Nanobody mutations against a putative Se/S carrier protein

The target is a putative Se/S carrier protein-like domain-containing protein from Oscillospiraceae.

Target sequence: MNDAYLMISFENTHSAIQTERLLEPHFKVATMPTLRTVTQSCGISLRLAAEDYELARKMVAESGLSPEMYAIYLVDSNKNVLELSK

Starting nanobody, numbered sequentially along the chain: QVQLQESGGGLVQAGGSLRLSCAAAGRTSSLNIMGWFRQAPGKEREFVGTMFLSSGSTYYADSVKGRFIISRDNAKNTVYLQMNSLKPEDTAVYYCAARARPSARALGFQYWGQGTQVTVSS

In silico complex, binder last:
């Protein structure tokens, strides 16, 4: 089972859109509905390949977006969710 | 209520291999994810890889993909990190981490080992 992906969730839609614009030149980024297991976030998340974690994480951290405004998850093929460090 | 104990660290020449073990003890029946992190001197702790225990799915940081392999024993209380083609930049303290099935909304790793030193000489 190797179909994992990265999901980045946000506190609000504005942050999601800004972050999509930041990441799109560098990664294959898609919008996706935020998984139900992730609460207290807006309904739109960004999906990236799991292999993009380290670079995407650093780019978002360096963008100035407050750490409280987003979270990063690894999602497996059964939609099990693991929060990863920002 | 869960204790993790790493073992298998040591000194190895570049190009060599080591196998780390992480044994889980205590109230382990609810563990569902185990993973590996490392921290080199003066650097942030870095994700290495993880295994979702129910599916056996594994995921690795790019820096180690193809060289490191996570596996587990049949009892699923022990996971291993096989480290091949080691490089000096792999030198770090390696930590095992685990998460129980969420009973609240906590989705990150809950339990951490003490770490085991891996030193790769050139």

Every structure and binding outcome here comes from computation, not experiment.

Trial 1. Does mutating the binder's phenylalanine 52 to isoleucine make for better or worse binding than the starting design?

Result: Far worse, by prediction. In CDR2, Phe52 lies against the target's Leu74, Asp76, Asn80 and Leu82. With isoleucine, no reliable bound arrangement emerges, suggesting that a smaller, branched side chain cannot replace the broad ring.

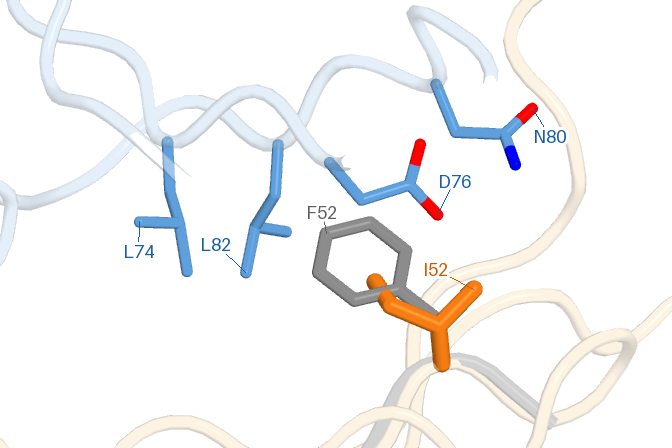
Phenylalanine 52 to isoleucine, overlaid on the earlier pose, with the old side chain gray, the new one orange and target Leu74, Asp76, Asn80 and Leu82 blue. Each close-up shows one of several predicted models, with close polar atoms joined by dashes; a bond that most other predictions lack is treated as absent in the text.

Trial 2. What happens to binding when leucine 107 in CDR3 is changed to serine?

Result: It likely goes down. Leu107 rests on the target's Tyr73 and forms a backbone-to-backbone hydrogen bond with its Glu83. The serine variant cannot be placed with confidence. Serine has the same backbone groups, so the missing hydrophobic side chain is the probable cause.

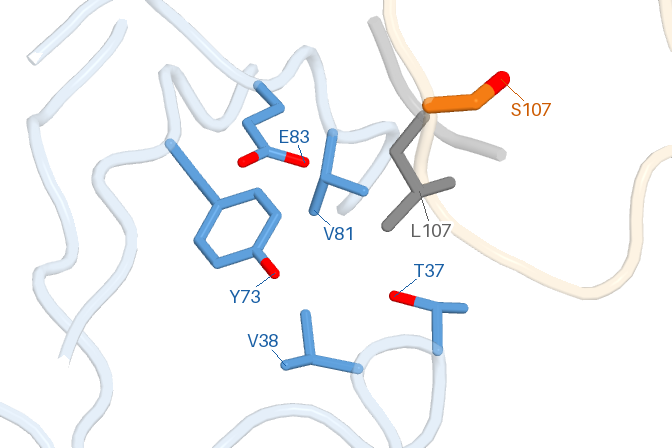
Leucine 107 to serine, with target Thr37, Tyr73, Val81 and Glu83.

Trial 3. What does mutating phenylalanine 109 to leucine do to affinity?

Result: It lowers predicted affinity. Phe109, also in CDR3, touches the target's Leu82, while the leucine variant has no dependable pose. Being hydrophobic is apparently not enough here.

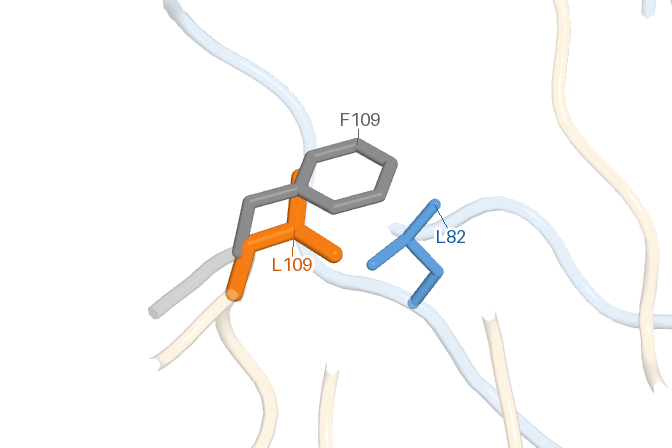
Phenylalanine 109 to leucine, with target Leu82.

Trial 4. Does changing arginine 105 to threonine make this a weaker binder?

Result: Not weaker, just equivalent in the prediction. This CDR3 arginine only grazes the target's Gln40, and threonine makes no lasting contact, so there seems little to lose. The starting design remains the current lead.

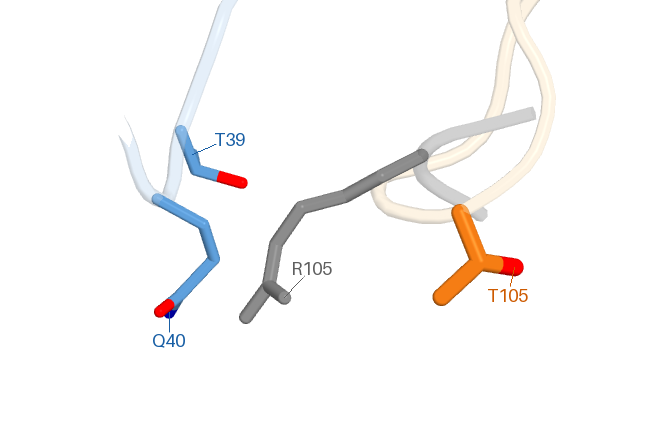
Arginine 105 to threonine, with target Thr39 and Gln40.

Trial 5. Does the arginine 99 to glutamine variant bind better or worse than the current lead?

Result: Far better; predicted binding improves greatly, and this becomes the current lead. Both side chains hydrogen-bond from CDR3 to the backbone of the target's Val81, so the visible differences lie elsewhere. The binder's Ser54 gains hydrogen bonds to target Asn78 and Asn80, and its Ser55 gains one to Asp76.

In the framework, Asp62 and Lys65 lose their contact and salt bridge with target Glu51, while Glu46 escapes the like charge of target Glu54. The shorter, neutral glutamine may let the nanobody settle with CDR2 better seated.

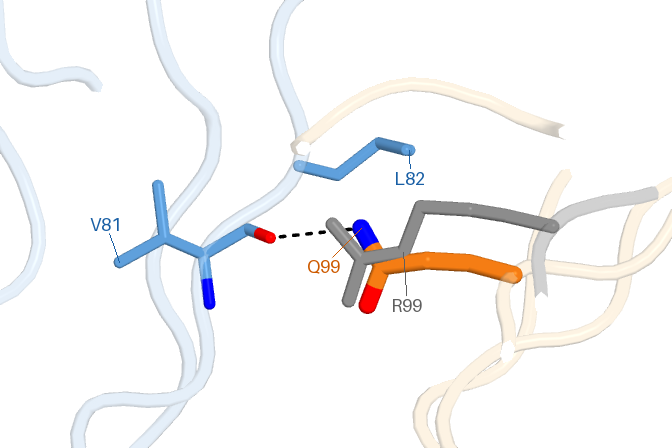
Arginine 99 to glutamine, with target Val81 and Leu82.

Trial 6. What happens to binding in the serine 54 to asparagine variant?

Result: It likely drops. The CDR2 serine hydrogen-bonds to the target's Asn78 and Asn80, whereas asparagine only brushes them. A polar replacement does not automatically inherit hydrogen bonds, which depend on distance and angle, though their loss may not be the whole explanation.

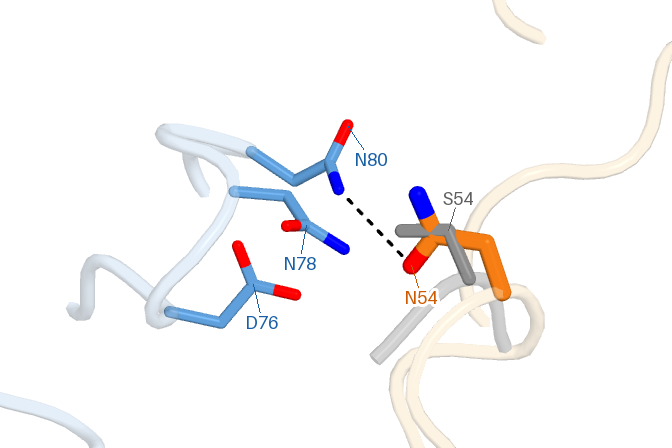
Serine 54 to asparagine, with target Asp76, Asn78 and Asn80.

Trial 7. What does mutating proline 102 to arginine do to affinity?

Result: Nothing meaningful; computed affinity holds steady. Neither residue makes a persistent target contact from this part of CDR3, so the added charge has no evident partner.

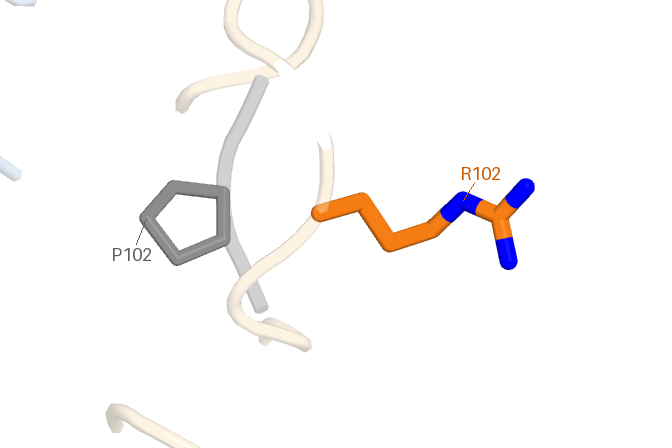
Proline 102 to arginine, with no target residue close enough to draw.

Trial 8. Does changing alanine 106 to aspartate weaken binding?

Result: Not weaker; stronger, in fact, by prediction, and the mutation joins Gln99 in the current lead. Neither side chain at this CDR3 position holds a contact with the target. The only addition is between the binder's Asp62 and the target's Glu54, and the contacts do not explain the gain.

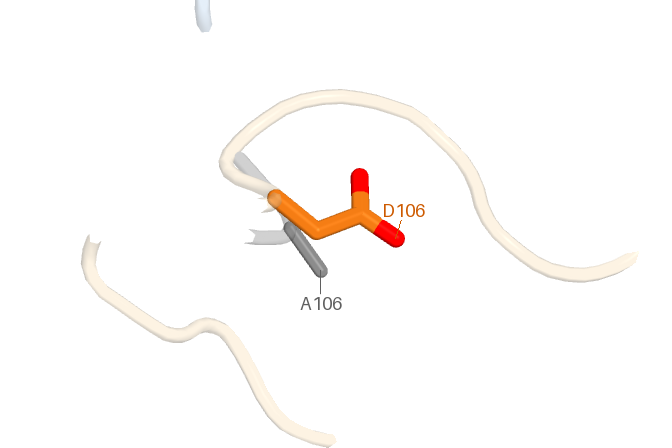
Alanine 106 to aspartate, with no target residue near enough to show.

Trial 9. Is binding better or worse with tyrosine 59 changed to leucine?

Result: Better; modelled binding improves, and Leu59 is carried forward in the current lead. Both residues reach from CDR2 to the target's helical Ala50 and Tyr53 and its strand residue Leu74. The binder's Phe52 trades target Leu82 for Val75, and its Asp62 gains a backbone hydrogen bond with target Glu54. The compact leucine plausibly fits this mostly nonpolar patch more comfortably.

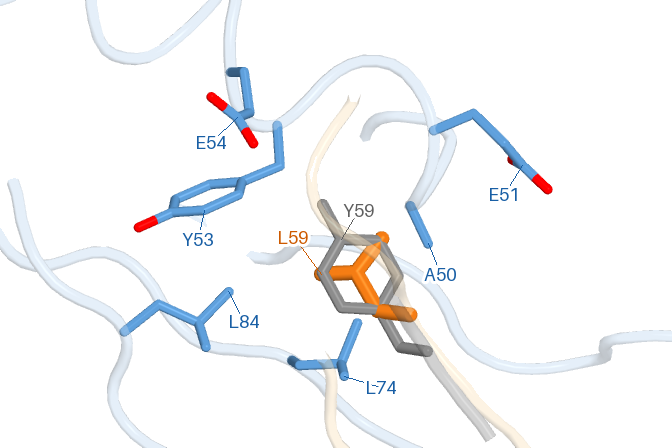
Tyrosine 59 to leucine, with target Ala50, Tyr53, Leu74 and Leu84.

Trial 10. What happens to binding when phenylalanine 52 to isoleucine is tried on the current lead?

Result: It likely falls steeply. Isoleucine keeps the target's Leu74 and Asp76 and reaches Met1, but gives up Val75 and Asn80. The binder's Ser54 loses both hydrogen bonds, and its Thr50 leaves target Leu82. New contacts, including binder Ser55 with target Asp3, do not compensate. The ring seems to position its neighbors as well as cover the target.

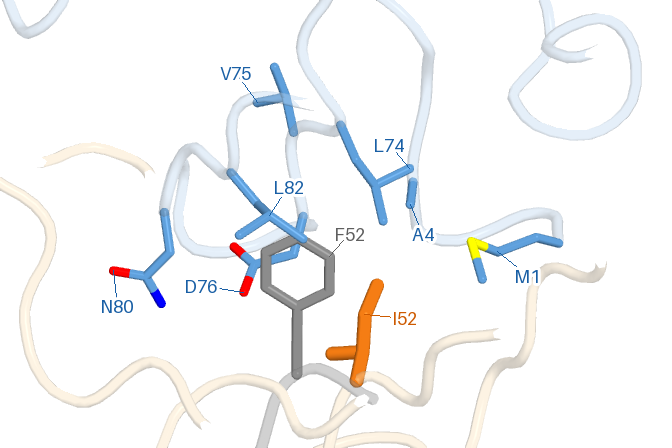
Phenylalanine 52 to isoleucine, with target Met1, Leu74, Val75, Asp76 and Asn80.

Trial 11. What does mutating asparagine 32 to tyrosine do to affinity?

Result: It lowers affinity in the prediction. Asn32 in CDR1 sits against the target's Asn80, which tyrosine scarcely reaches. The bulky ring may be unable to nestle where the small amide does.

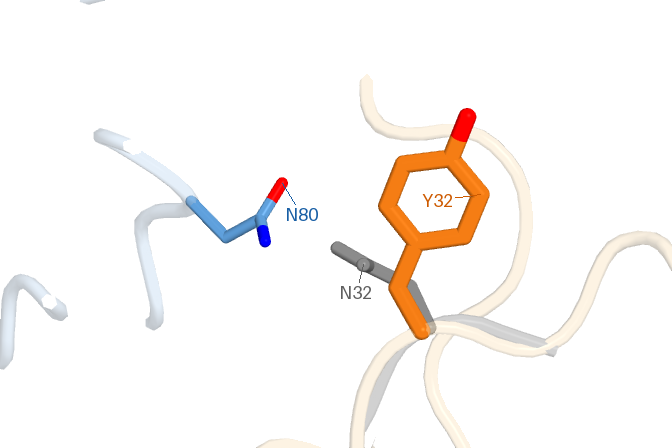
Asparagine 32 to tyrosine, with target Asn80.

Trial 12. Does changing phenylalanine 52 to glycine give a weaker binder?

Result: Yes, a far weaker one is predicted. Glycine removes the side chain covering the target's Leu74, Val75, Asp76 and Asn80, and no trustworthy pose is found. Together with the isoleucine trials, this points to the ring as an anchor.

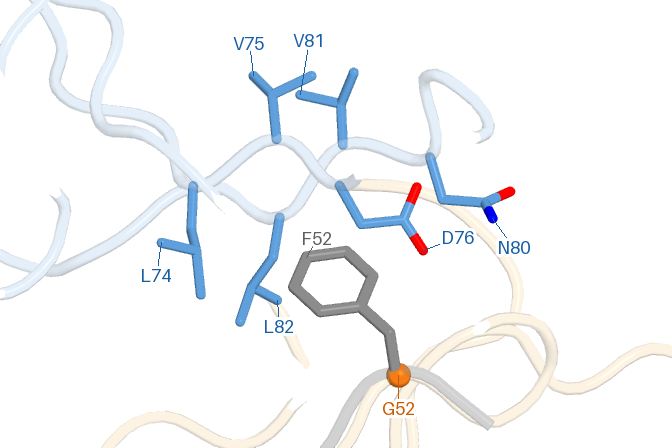
Phenylalanine 52 to glycine, overlaid on the earlier pose, with target Leu74, Val75, Asp76 and Asn80.

Trial 13. Does the serine 57 to glutamate variant bind better or worse than the current lead?

Result: Neither; predicted binding is about the same, and serine stays. The CDR2 serine merely skims the target. Glutamate lies against target Asn2, Asp3, Asp76 and Ser77, hydrogen-bonding to the backbone of Asp3 and to both backbone and side chain of Ser77.

However, its negative charge approaches both aspartates, and the binder's Asn32 and Leu107 lose touch with target Asn80 and Val81, respectively. Gains and costs may cancel.

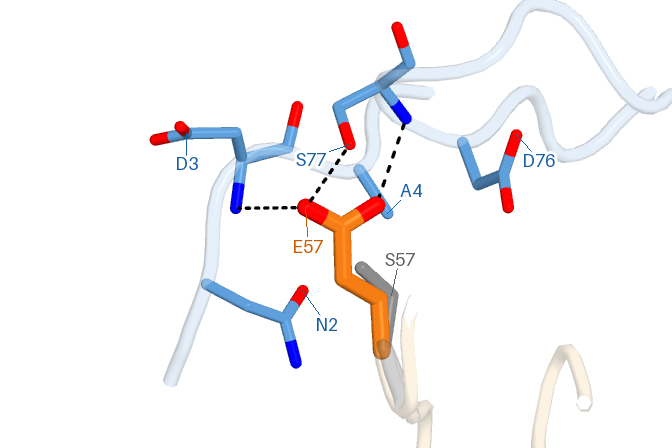
Serine 57 to glutamate, with target Asn2, Asp3, Asp76 and Ser77.

Trial 14. What happens to binding in the isoleucine 33 to valine variant?

Result: It likely stays put, and the current lead is unchanged. Both CDR1 side chains touch the target's Leu82. The binder's Phe52 picks up target Val81 and Leu82 while its Leu107 loses Val81, so modest repacking seems to absorb the loss of one carbon.

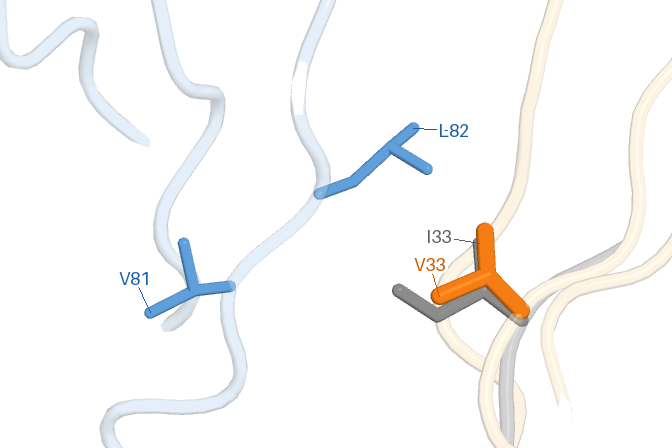
Isoleucine 33 to valine, with target Val81 and Leu82.

Trial 15. What does changing glutamine 99 back to arginine do to affinity?

Result: It lowers computed affinity. Glutamine hydrogen-bonds to the backbone of the target's Val81, but arginine now only grazes Val81 and Leu82. The binder's Ser54 loses its bond to target Asn80, although its Asn32 gains one. Binder Leu107 also leaves Val81, and binder Asp106 nears the like-charged target Glu83. Again, arginine appears to seat the surrounding loops less well.

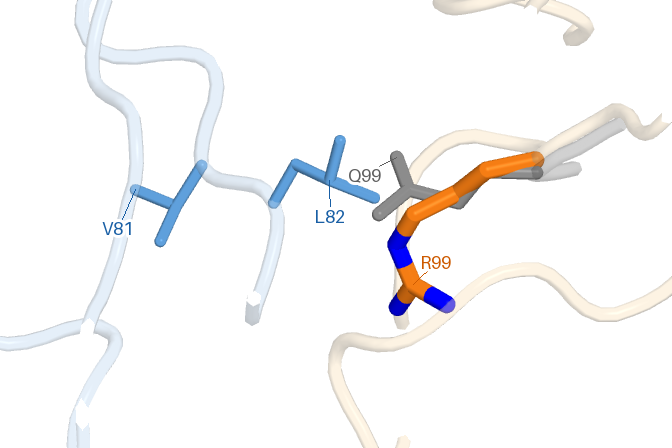
Glutamine 99 to arginine, with target Val81 and Leu82.

Trial 16. Does mutating leucine 59 to methionine weaken binding?

Result: Not weaker, just comparable by prediction, so leucine stays. Methionine keeps the target's Ala50, Tyr53 and Leu74 and adds Leu84, while the binder's Leu107 loses target Val81. A flexible hydrophobic chain apparently serves this patch equally well.

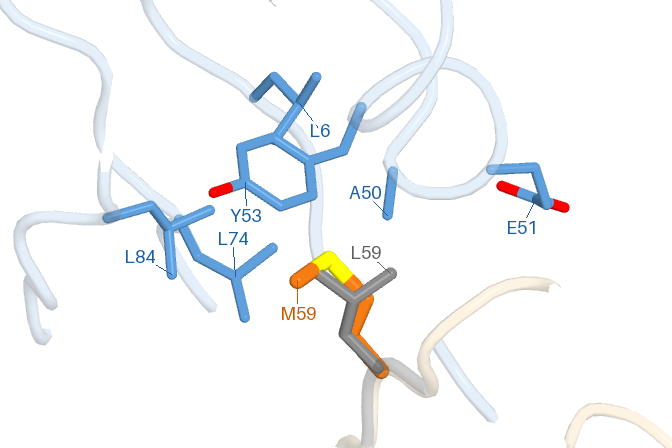
Leucine 59 to methionine, with target Ala50, Tyr53, Leu74 and Leu84.

Trial 17. Is binding better or worse with serine 54 changed to arginine?

Result: Neither; modelled binding is about the same, and serine is retained. Arginine forfeits the hydrogen bonds to the target's Asn78 and Asn80 and only brushes Asn78. Losing those bonds therefore cannot alone account for the drop with asparagine.

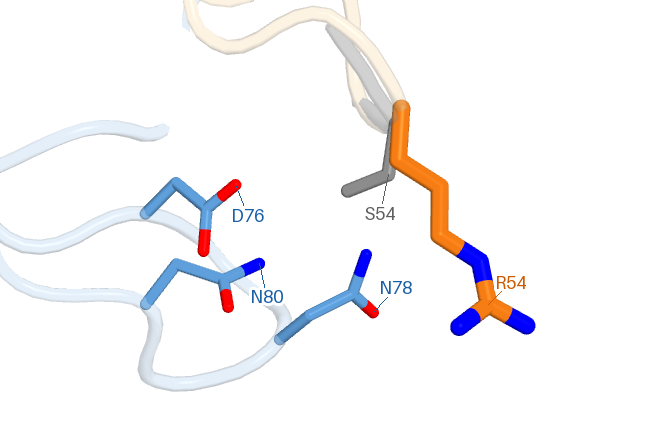
Serine 54 to arginine, with target Asp76, Asn78 and Asn80.

Trial 18. What happens to binding in the serine 54 to valine variant?

Result: It likely holds level, leaving the current lead in place. Valine has no hydroxyl to bond with the target's Asn78 and Asn80, and makes only faint contact with Asn78. Serine's bonds look dispensable, and the contacts leave asparagine's poorer showing unexplained.

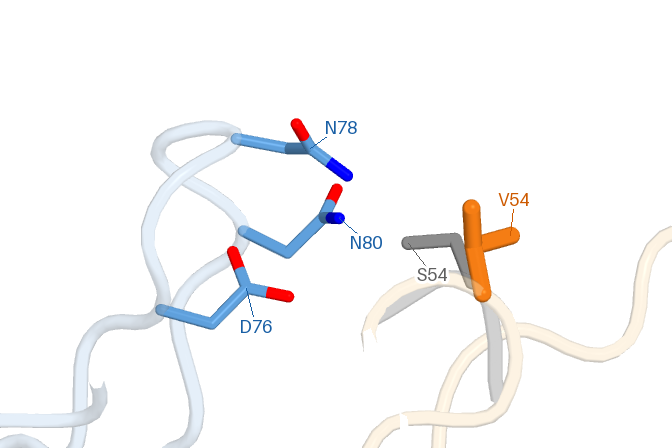
Serine 54 to valine, with target Asp76, Asn78 and Asn80.

Trial 19. What does mutating leucine 59 to isoleucine do to affinity?

Result: It lowers predicted affinity. Isoleucine keeps the target's Ala50 and Leu74 but exchanges Tyr53 for Ala4. The binder's Phe47 takes up Tyr53, and its Lys65 regains the salt bridge to target Glu51. Yet binder Asn32 and Ser55 lose their packing against target Asn80 and Asp76, and binder Asp62 loses its backbone hydrogen bond. Branching next to the backbone, absent in leucine and methionine, may shift the fit.

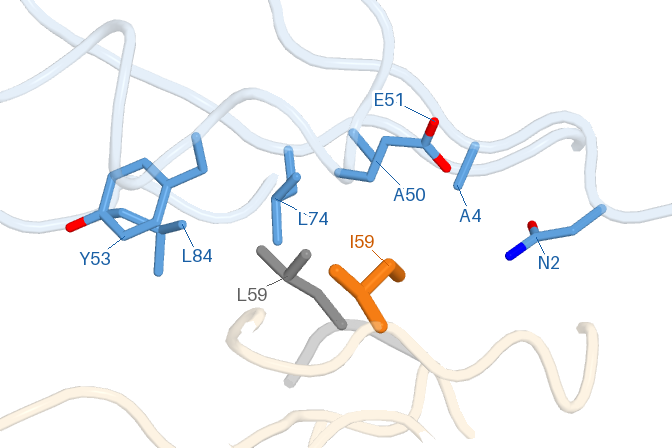
Leucine 59 to isoleucine, with target Ala4, Ala50, Tyr53 and Leu74.

The best design overall comes from trial 9 and is predicted to bind far better than the start, with a confidently modelled interface. It carries arginine 99 to glutamine, alanine 106 to aspartate and tyrosine 59 to leucine.

Final sequence: QVQLQESGGGLVQAGGSLRLSCAAAGRTSSLNIMGWFRQAPGKEREFVGTMFLSSGSTLYADSVKGRFIISRDNAKNTVYLQMNSLKPEDTAVYYCAAQARPSARDLGFQYWGQGTQVTVSS

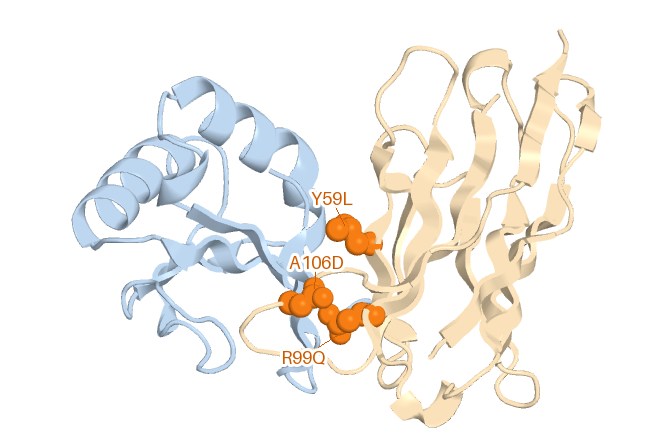
The whole final complex, with the target pale blue, the binder pale orange and the side chains that differ from the start as orange spheres.

The predictions favor a binder that covers the target's strands around Tyr73 to Asp76 and Asn80 to Glu83 with well-fitted hydrophobic side chains. On the binder, that means the ring of Phe52 over target Leu74, Val75, Asp76 and Asn80, the nonpolar Leu107 against target Thr37, Tyr73 and Val81, and Phe109 on target Leu82, beside isoleucine or valine at binder position 33. Position 59 does best with leucine or methionine facing target Ala50, Tyr53 and Leu74.

Among the binder's polar positions, the predictions favor neutral glutamine at 99 for the target's Val81 backbone, the small Asn32 beside target Asn80, and aspartate at 106 for reasons the contacts do not reveal. Positions 57, 102 and 105 tolerate the changes tried, and 54 accepts serine, arginine or valine. The computed outcomes argue against shrinking residues 52, 107 or 109, and against tyrosine at 32, asparagine at 54, isoleucine at 59 and arginine at 99.